# Tuning a nanobody against a MarR-type protein

The target is a helix-turn-helix MarR-type domain protein from Pseudomonadota, part of a family of bacterial transcription regulators. Its site is a mostly helical surface where phenylalanines lie beside acidic side chains and a short loop.

Target sequence: MHGDDSNGIDYSMLQSRLGYKLRRAQMVYFDVFFEACAQEGITPGLFSILAIIYHNPGLTQTAVSVALDVDRSAMVAAIDKLEGMEVVERRKSKNDRRSYALYLTEQGKAFTERLNRKVVAGEEAFTTFMKDGEKEWLLDLLDRIIRARRDG

Starting nanobody sequence: QVQLQESGGGLVQAGGSLRLSCTTSGRTSSIYLLSWFRQAPGEEREFVGAIFRRSGRAYYADSVKGRFTISRDNAKNTFYLQMNSLKTEDTAVYYCAAITIEDGNWLSSEIYWGQGTQVTVSS

Co-folded model of the target and the binder:
């Protein structure tokens, strides 16, 4: 059950809780992100790796793994998939012979840009109910929430 | 791990109908959405449509919108592609693909593919 008010259940105690709203909003927003990625036969996880490499060519697999908080073995498997799709290539790292430096291929750059356009378009189509400035205000609030608990 | 098996393909006349099934097994509760793709000989794989496992909301490529319907039966771990008003250009191998997610973490997402089933639409 998704906790929808239309099902006749009284959610009053939960409806006013910020955490409950955030969880419900996140569930809905996942659909938008996955919808864009699925059309290209790729996962949001793989897209995130492409996005990091796109703006940070030459990062090691370890650096990408740390950046996305993804287990090392899972990162190796993910890079293998992207390499098999001919969108990512590995080159030997000059700083650590056990690591590869990661680059997008020309095909990979084009693919990442196309996929990003679909992700952006999906978000824009979904958020048309927002008034001018509301998106930016919400992003600021979310950033502040995220930072408020950044302690060890 | 999720395993997918398509079935229900075959030969059908233009204007006819056919229903494909995608039977899923393994960690099926981790399936977030199920997609259908198709590939004609010598062509790239083309997105057909997808359905979200929990909500049942479906969406479609423009080329099939209004003619194809995707549904699911969570109790049977099976997804369906109902194809109506079939055209010769719908001839292809049809694949189902499942995107899974663990613990609500989209970074954990994986994609699994079925083996494909042939659909042939004769004029």
């Amino acid at each position: 059950m998704h906790g929808d008010d239309s099902n006749g259940i009284d959610y009053s105690m939960l409806q006013s809780r910020l955490g409950y709203k955030l969880r419900r909003a996140q569930m809905v927003y996942f659909d938008v992100f996955f919808e864009a990625c699925a059309q290209e036969g790729i996962t949001p996880g793989l897209f995130s790796i492409l996005a990091i490499i796109y703006h940070n060519p030459g990062l090691t697999q370890t650096a990408v793994s740390v950046a996305l908080d993804v287990d090392r073995s899972a990162m190796v498997a993910a890079i293998d998939k992207l390499e098999g799709m001919e969108v990512v290539e590995r080159r030997k790292s000059k700083n650590d012979r056990r690591s590869y430096a990661l680059y997008l291929t020309e095909q990979g750059k084009a693919f990442t840009e196309r996929l990003n356009r679909k992700v952006v378009a999906g978000e824009e189509a979904f958020t048309t109910f927002m008034k001018d400035g509301e998106k930016e205000w919400l992003l600021d609030l979310l950033d502040r929430i995220i930072r408020a608990r950044r302690d060890g | 791990q999720v395993q997918l098996q398509e079935s229900g393909g075959g030969l059908v006349q233009a204007g006819g109908s056919l229903r494909l099934s995608c039977t899923t097994s393994g960690r099926t509760s981790s399936i977030y959405l199920l997609s259908w793709f198709r590939q004609a000989p010598g062509e790239e794989r083309e997105f057909v449509g997808a359905i979200f496992r929990r909500s049942g909301r479906a969406y479609y490529a423009d080329s099939v919108k209004g003619r194809f319907t995707i549904s699911r039966d969570n109790a049977k771990n099976t997804f369906y592609l109902q194809m109506n008003s079939l055209k010769t250009e719908d001839t292809a191998v049809y694949y189902c693909a499942a995107i899974t997610i663990e613990d609500g973490n989209w970074l954990s997402s994986e994609i699994y593919w079925g083996q494909g089933t042939q659909v042939t639409v004769s004029s």

Numbering runs sequentially along each chain, without an antibody scheme. All structures and outcomes here are computed, not measured, with each effect drawn from a comparison of predicted interfaces.

At the start, the nanobody's CDR3 loop covers target Phe30, Phe33 and Phe34 and the turn from Gly41 to Gly45. CDR1 and CDR2 meet target Asp31, Glu35 and Ala38. Each mutant is compared with the parent, meaning the best design so far, and mutations always refer to the binder.

## CDR3 and the acidic edge

W106F+S108A is predicted to be a wash against the target. In CDR3, binder Trp106 rests against target Phe30, Phe33, Phe34, Pro44 and Ser48. Phenylalanine keeps all but Ser48 and forms a backbone hydrogen bond with target Gly45, suggesting that the full indole is dispensable. Binder position 108 makes no lasting contact either way. The parent stays.

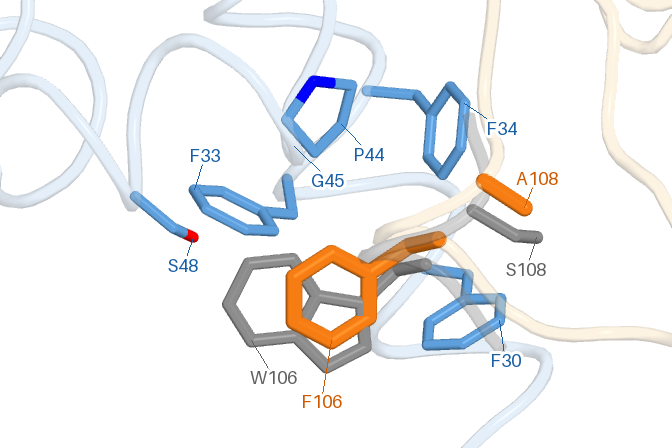
W106F+S108A near target Phe30, Phe33, Phe34 and Pro44, with old side chains gray, new ones orange and target residues blue. Each close-up shows one of several predicted models, with close polar atoms joined by dashes; a bond that most other predictions lack is treated as absent in the text.

For R57K+E110D, modelled binding is weaker than the parent's, so neither mutation is kept. Both salt bridges survive, from CDR2 position 57 to target Glu35 and from CDR3 position 110 to target Lys81. Some packing is lost elsewhere, including binder Phe37 on target Gly41 and binder Ile99 on target Ala38. Shorter side chains may preserve the charge pairs at the expense of the surrounding fit.

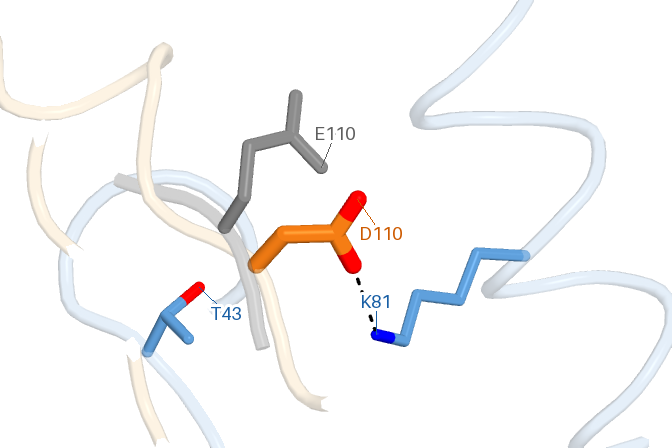
E110D beside target Thr43 and Lys81.

With Y59F included, the nanobody is expected to outbind the parent. In CDR2, Tyr59 lies against target Glu35 and Gln39 and hydrogen bonds to the Glu35 backbone. Phenylalanine retains only the Glu35 packing, so the contacts do not explain the gain. Possibly the hydroxyl costs more to remove from water than its bond repays. This mutant becomes the parent.

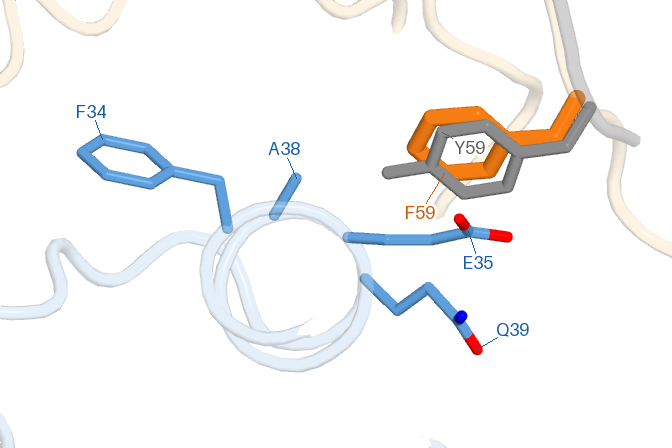
Y59F beside target Glu35, Ala38 and Gln39.

W106Y+S109T appears detrimental to predicted binding. Binder Trp106 sits among the target's phenylalanines and, in this parent, shares a backbone hydrogen bond with target Gly45. Tyrosine only grazes target Phe30 and Pro44. Nearby, replacing binder Ser109 with threonine adds a hydrogen bond to target Thr43 but gives up Phe34 and Gly45. A hydroxyl at 106 may suit this oily patch poorly, though either mutation could be responsible. Both are dropped.

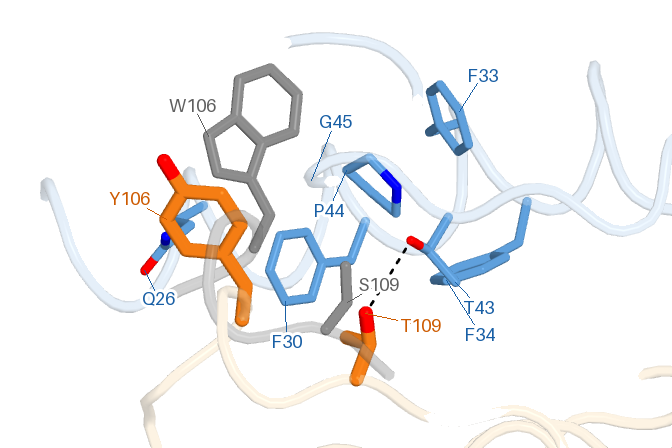
W106Y+S109T among target Phe30, Phe34, Thr43 and Pro44.

The forecast for F52Y+F59Y is a large affinity loss. The parent's CDR2 rings, Phe52 and Phe59, lean on target Asp31 and Glu35 respectively, but the mutant cannot be placed reliably, so its contacts are unknown. Undoing the helpful Y59F probably accounts for part of the drop. The parent is unchanged.

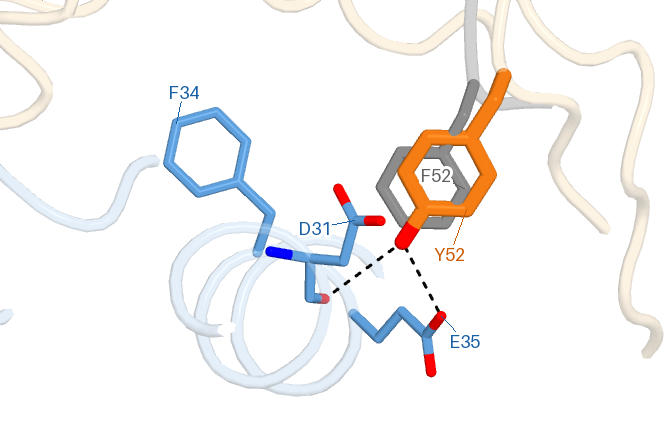
F52Y with target Asp31, Phe34 and Glu35.

## CDR3 along the target's turn

By computation, E110D+I111N should lower affinity. Binder Glu110 pairs with target Lys81, while binder Ile111 covers target Gly41 and Thr43. In the mutant the nanobody shifts, its Asp110 has no stable partner, and its Asn111 merely brushes target Lys81. Shortening the acid while removing a hydrophobic neighbor plausibly loosens this end of CDR3. The pair is discarded.

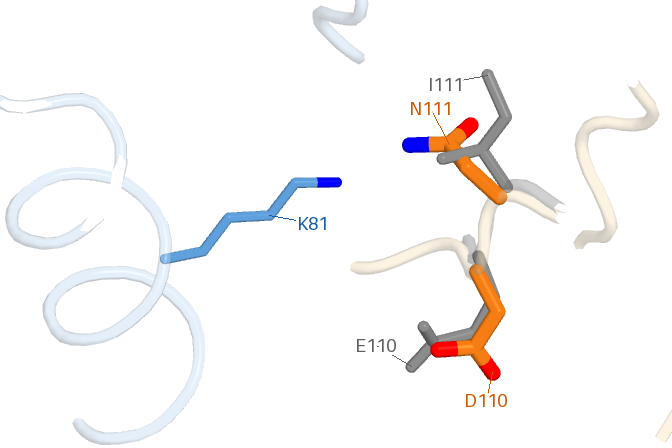
E110D+I111N near target Lys81, with the old binder laid onto the new pose.

S35Y+S109D is a probable impairment in the model. At the end of CDR1, Ser35 hardly reaches target Ala38. Tyrosine does, but binder Leu33 and Ile99 lose their hold on that alanine, as though crowded out. Binder Asp109 keeps serine's contact with target Thr43 while losing the Phe34 packing and the Gly45 hydrogen bond. A new salt bridge from binder Asp103 to target Arg23 does not rescue the mutant, and the parent stands.

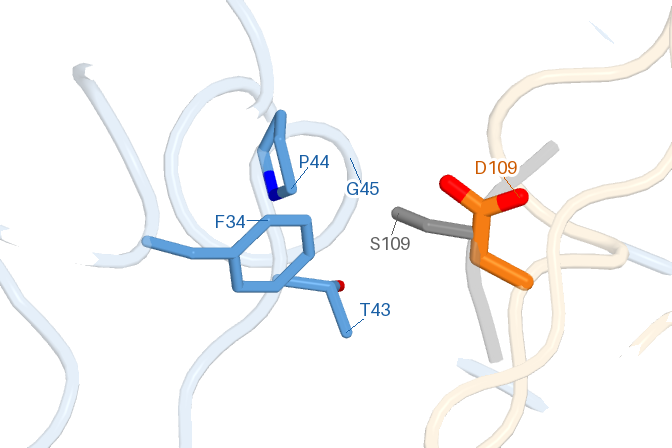
S109D beside target Phe34, Thr43, Pro44 and Gly45.

For I101L+S108K, predicted binding is stronger than the parent's. In CDR3, Leu101 meets target Phe30 and Phe34 just as isoleucine does, and position 108 still has no steady partner. Binder Tyr32 gains packing against target Asp31. Leucine's branching may fit the rings better, or lysine may complement the site's acids from a distance, but the contacts cannot settle which. Both mutations carry forward.

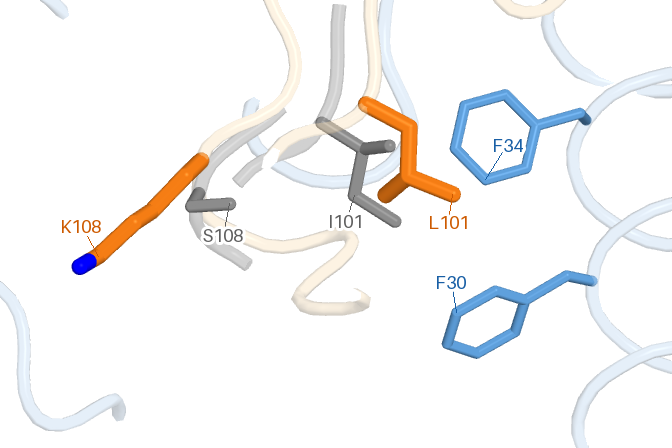
I101L+S108K with target Phe30 and Phe34.

Carrying F59R+S109N, the nanobody is expected to fall far short of the parent. Binder Arg59 adds a salt bridge to the existing packing on target Glu35. Binder Asn109 keeps target Phe34 and adds hydrogen bonds to Thr43 and Gly45. Meanwhile, binder Trp106 loses both target Phe34 and its backbone bond to Gly45. The new polar contacts may come at the price of a better existing arrangement. Neither mutation is retained.

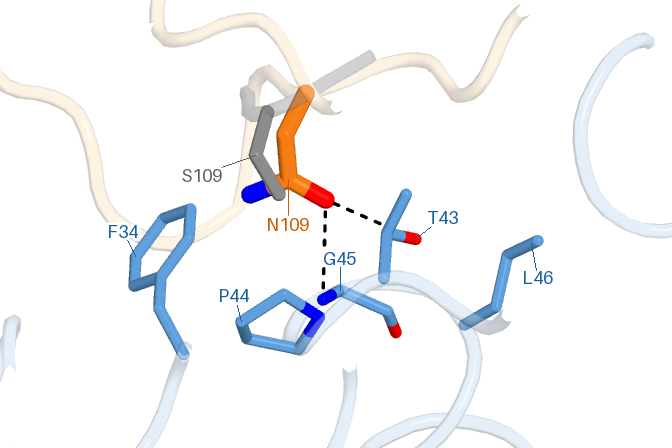
S109N beside target Phe34, Thr43 and Gly45.

## CDR1 and the hydrophobic face

Y32V+E110F looks harmful to modelled binding. In CDR1, Tyr32 spans target Phe30, Asp31 and Phe34 and hydrogen bonds to Asp31, whereas valine reaches only Phe34. Binder Phe110 forfeits the salt bridge to target Lys81 for a glancing touch on Thr43. Each mutation removes a polar interaction with little in return, so both may contribute. The parent remains.

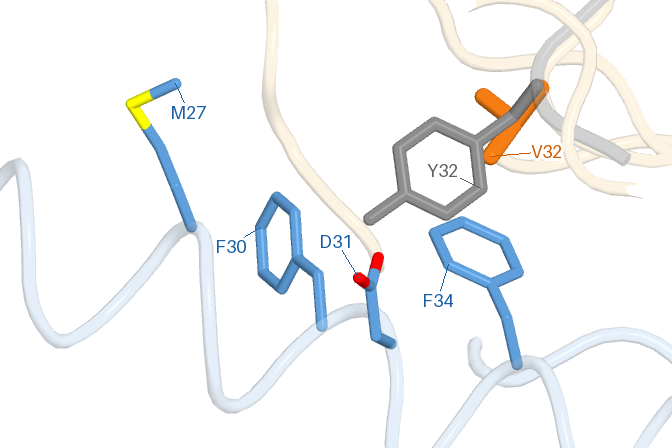
Y32V beside target Met27, Phe30, Asp31 and Phe34.

The prediction for F52Y+L107V is a possible loss of affinity. Binder Tyr52 stays on target Asp31 and adds a hydrogen bond to Glu35. In CDR3, position 107 moves from target Leu68 to Val70 and Ala74, while elsewhere binder Leu33 and Phe37 let go of target Ala38 and Gly41. The shorter valine may seat the loop differently, though its effect is not isolated. This mutant is set aside.

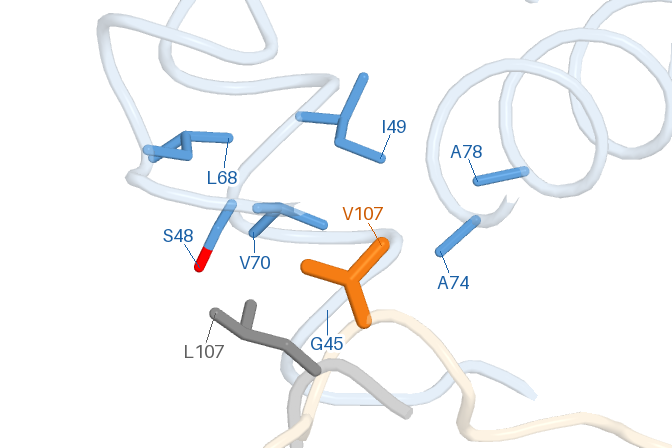
L107V among target Leu68, Val70 and Ala74.

In the model, L33I+S35V should raise affinity. Both positions are in CDR1 and face target Ala38: isoleucine keeps leucine's contact, and valine packs where serine scarcely reaches. Binder Phe59 also picks up target Gln39, and binder Ile99 picks up target Thr43. Compact hydrophobic groups seem to surround the alanine's methyl without the crowding suspected for binder Tyr35. The pair joins the parent.

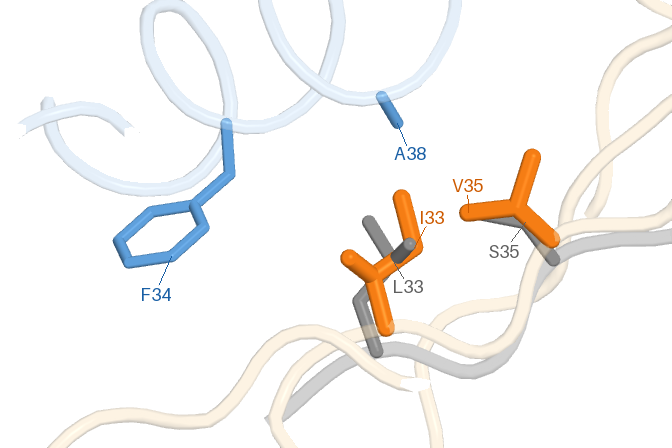
L33I+S35V beside target Phe34 and Ala38.

W106I+S109T computes as a probable improvement. Binder Ile106 preserves tryptophan's contacts with target Phe30, Phe33, Phe34 and Pro44, along with the backbone bond to Gly45. Binder Thr109 keeps serine's Phe34 contact and Gly45 hydrogen bond on the target, and adds Pro44.

S109T also appears in the unfavorable mutant with binder Tyr106. The contrast suggests that threonine works beside a fully nonpolar residue at 106, although the parents differ too. Both mutations are adopted.

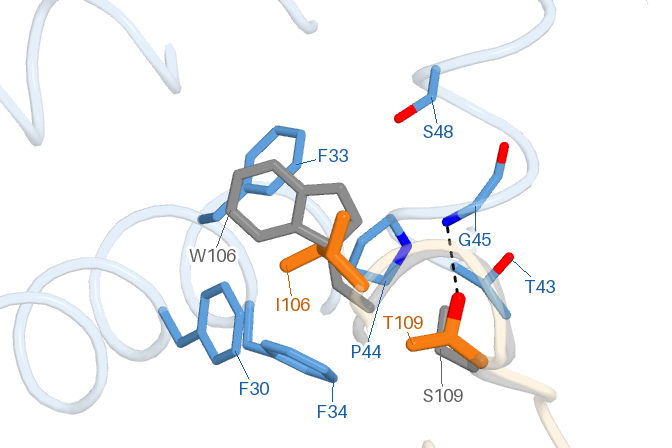
W106I+S109T among target Phe30, Phe33, Phe34, Pro44 and Gly45.

## Along the helix and into the turn

For Y32D+F59G, computed binding is far weaker than the parent's. Binder Tyr32 here hydrogen bonds to target Asp31 and the Met27 backbone. Aspartate loses those bonds and the packing on target Phe30, and sets a negative charge beside Asp31. Binder Gly59 has no side chain to lay across target Glu35 and Gln39. Repulsion and lost packing probably add up, and the mutant is rejected.

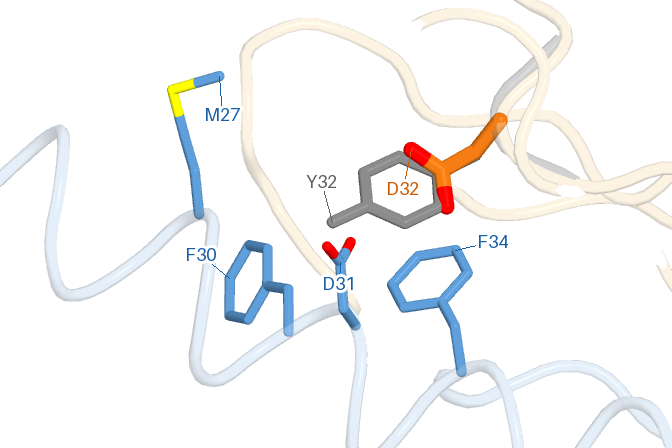
Y32D beside target Met27, Phe30, Asp31 and Phe34.

With F52E+F59N, the nanobody is predicted to trail the parent by a wide margin. Both CDR2 rings that cover target Asp31, Glu35 and Gln39 are gone, and no trustworthy arrangement of the complex emerges. A glutamate facing the target's acids could be repelled, but that is an inference from the parent's structure. Neither mutation is kept.

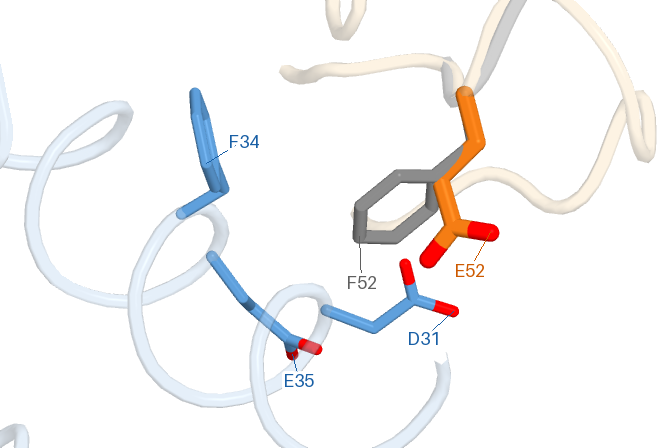
F52E near target Asp31, Phe34 and Glu35, with the mutant laid onto the earlier design's pose.

F52H appears inconsequential for predicted binding. Like phenylalanine, binder His52 rests on target Asp31, and it adds packing and a hydrogen bond with Glu35. Binder Ile106 loses target Phe34, which may offset the gain. This position seems to tolerate a polar ring, but the parent keeps Phe52.

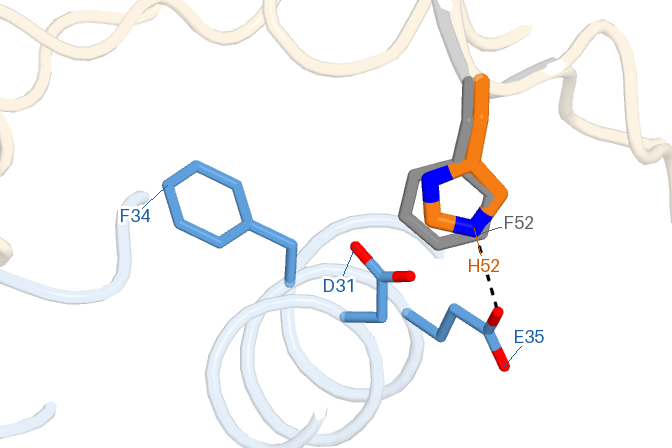
F52H beside target Asp31, Phe34 and Glu35.

The outlook for I33D+F59V is a steep drop in predicted affinity. Binder Ile33 nestles against target Phe34 and Ala38, while aspartate only skims Phe34. Binder Val59 loses the ring's contacts with target Glu35 and Gln39. A charge is probably unwelcome on the nonpolar patch, and valine may be too short to replace phenylalanine. The parent holds.

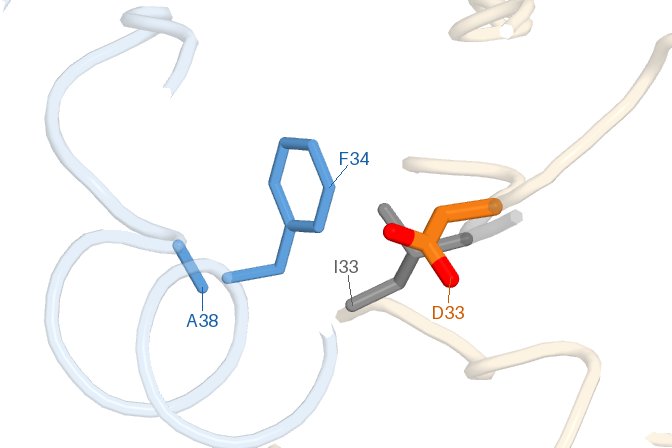
I33D beside target Phe34 and Ala38.

According to the computation, I33V+T109E should sharply lower affinity. Binder Val33 loses target Ala38 and keeps only faint contact with Phe34. Binder Glu109 retains threonine's contacts and adds target Thr43, yet its CDR3 neighbors rearrange: Ile106 leaves target Phe30, and Ile99 leaves target Thr43. Too little bulk at 33, or too much bulk and charge at 109, could explain the loss. Both mutations are dropped.

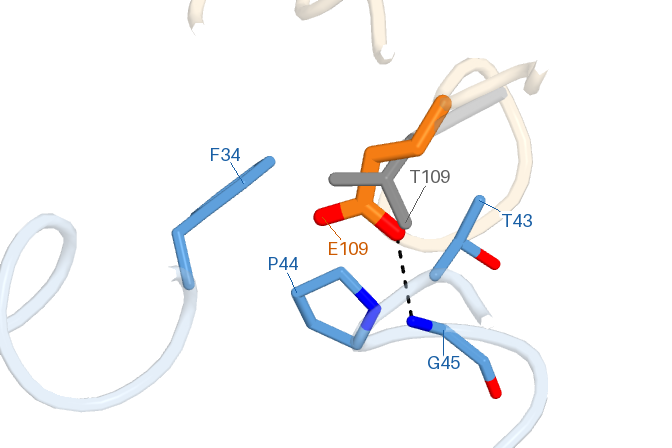
T109E beside target Phe34, Thr43, Pro44 and Gly45.

## The whole interface

The best design overall carries L33I+S35V+Y59F+I101L+W106I+S108K+S109T. It is predicted to bind far better than the starting nanobody, and its interface is modelled with confidence.

Final sequence: QVQLQESGGGLVQAGGSLRLSCTTSGRTSSIYILVWFRQAPGEEREFVGAIFRRSGRAFYADSVKGRFTISRDNAKNTFYLQMNSLKTEDTAVYYCAAITLEDGNILKTEIYWGQGTQVTVSS

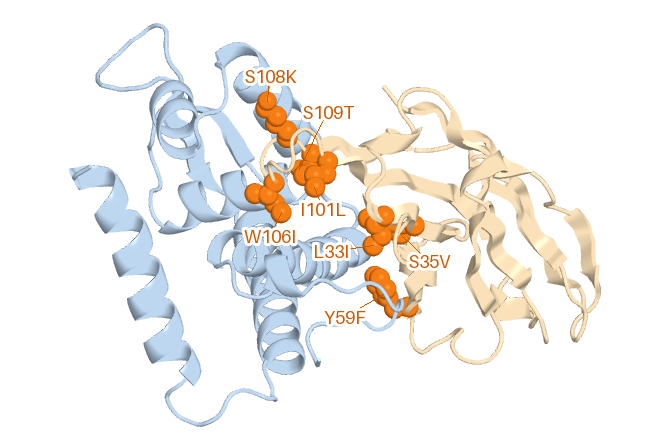
The final complex, with the target pale blue, the binder pale orange and side chains that differ from the start as orange spheres.

The predictions favor a nonpolar center. Binder Ile99, Leu101 and Ile106 cover the target's phenylalanine patch, where a large aromatic residue at 106 proves unnecessary. Binder Ile33 and Val35 enclose target Ala38, binder Leu107 reaches target Leu68 and Val70, and binder Ile111 lies over the turn. At binder position 109, the preferred side chain is small and neutral, with a hydrogen bond to the target's Gly45 backbone.

Around that center, the models favor rings on the binder: Tyr32 bonding to target Asp31, phenylalanine or histidine at 52, and phenylalanine at 59. The long charged side chains of binder Arg57 and Glu110 pair with target Glu35 and Lys81.

The predictions argue against acids at binder positions 32, 33, 52 and 109, and against giving up the ring at 59, although these warnings all come from paired mutations. They also give little reason to add a hydrogen bond or salt bridge if it disturbs the packing around target Phe30, Phe34 and Ala38.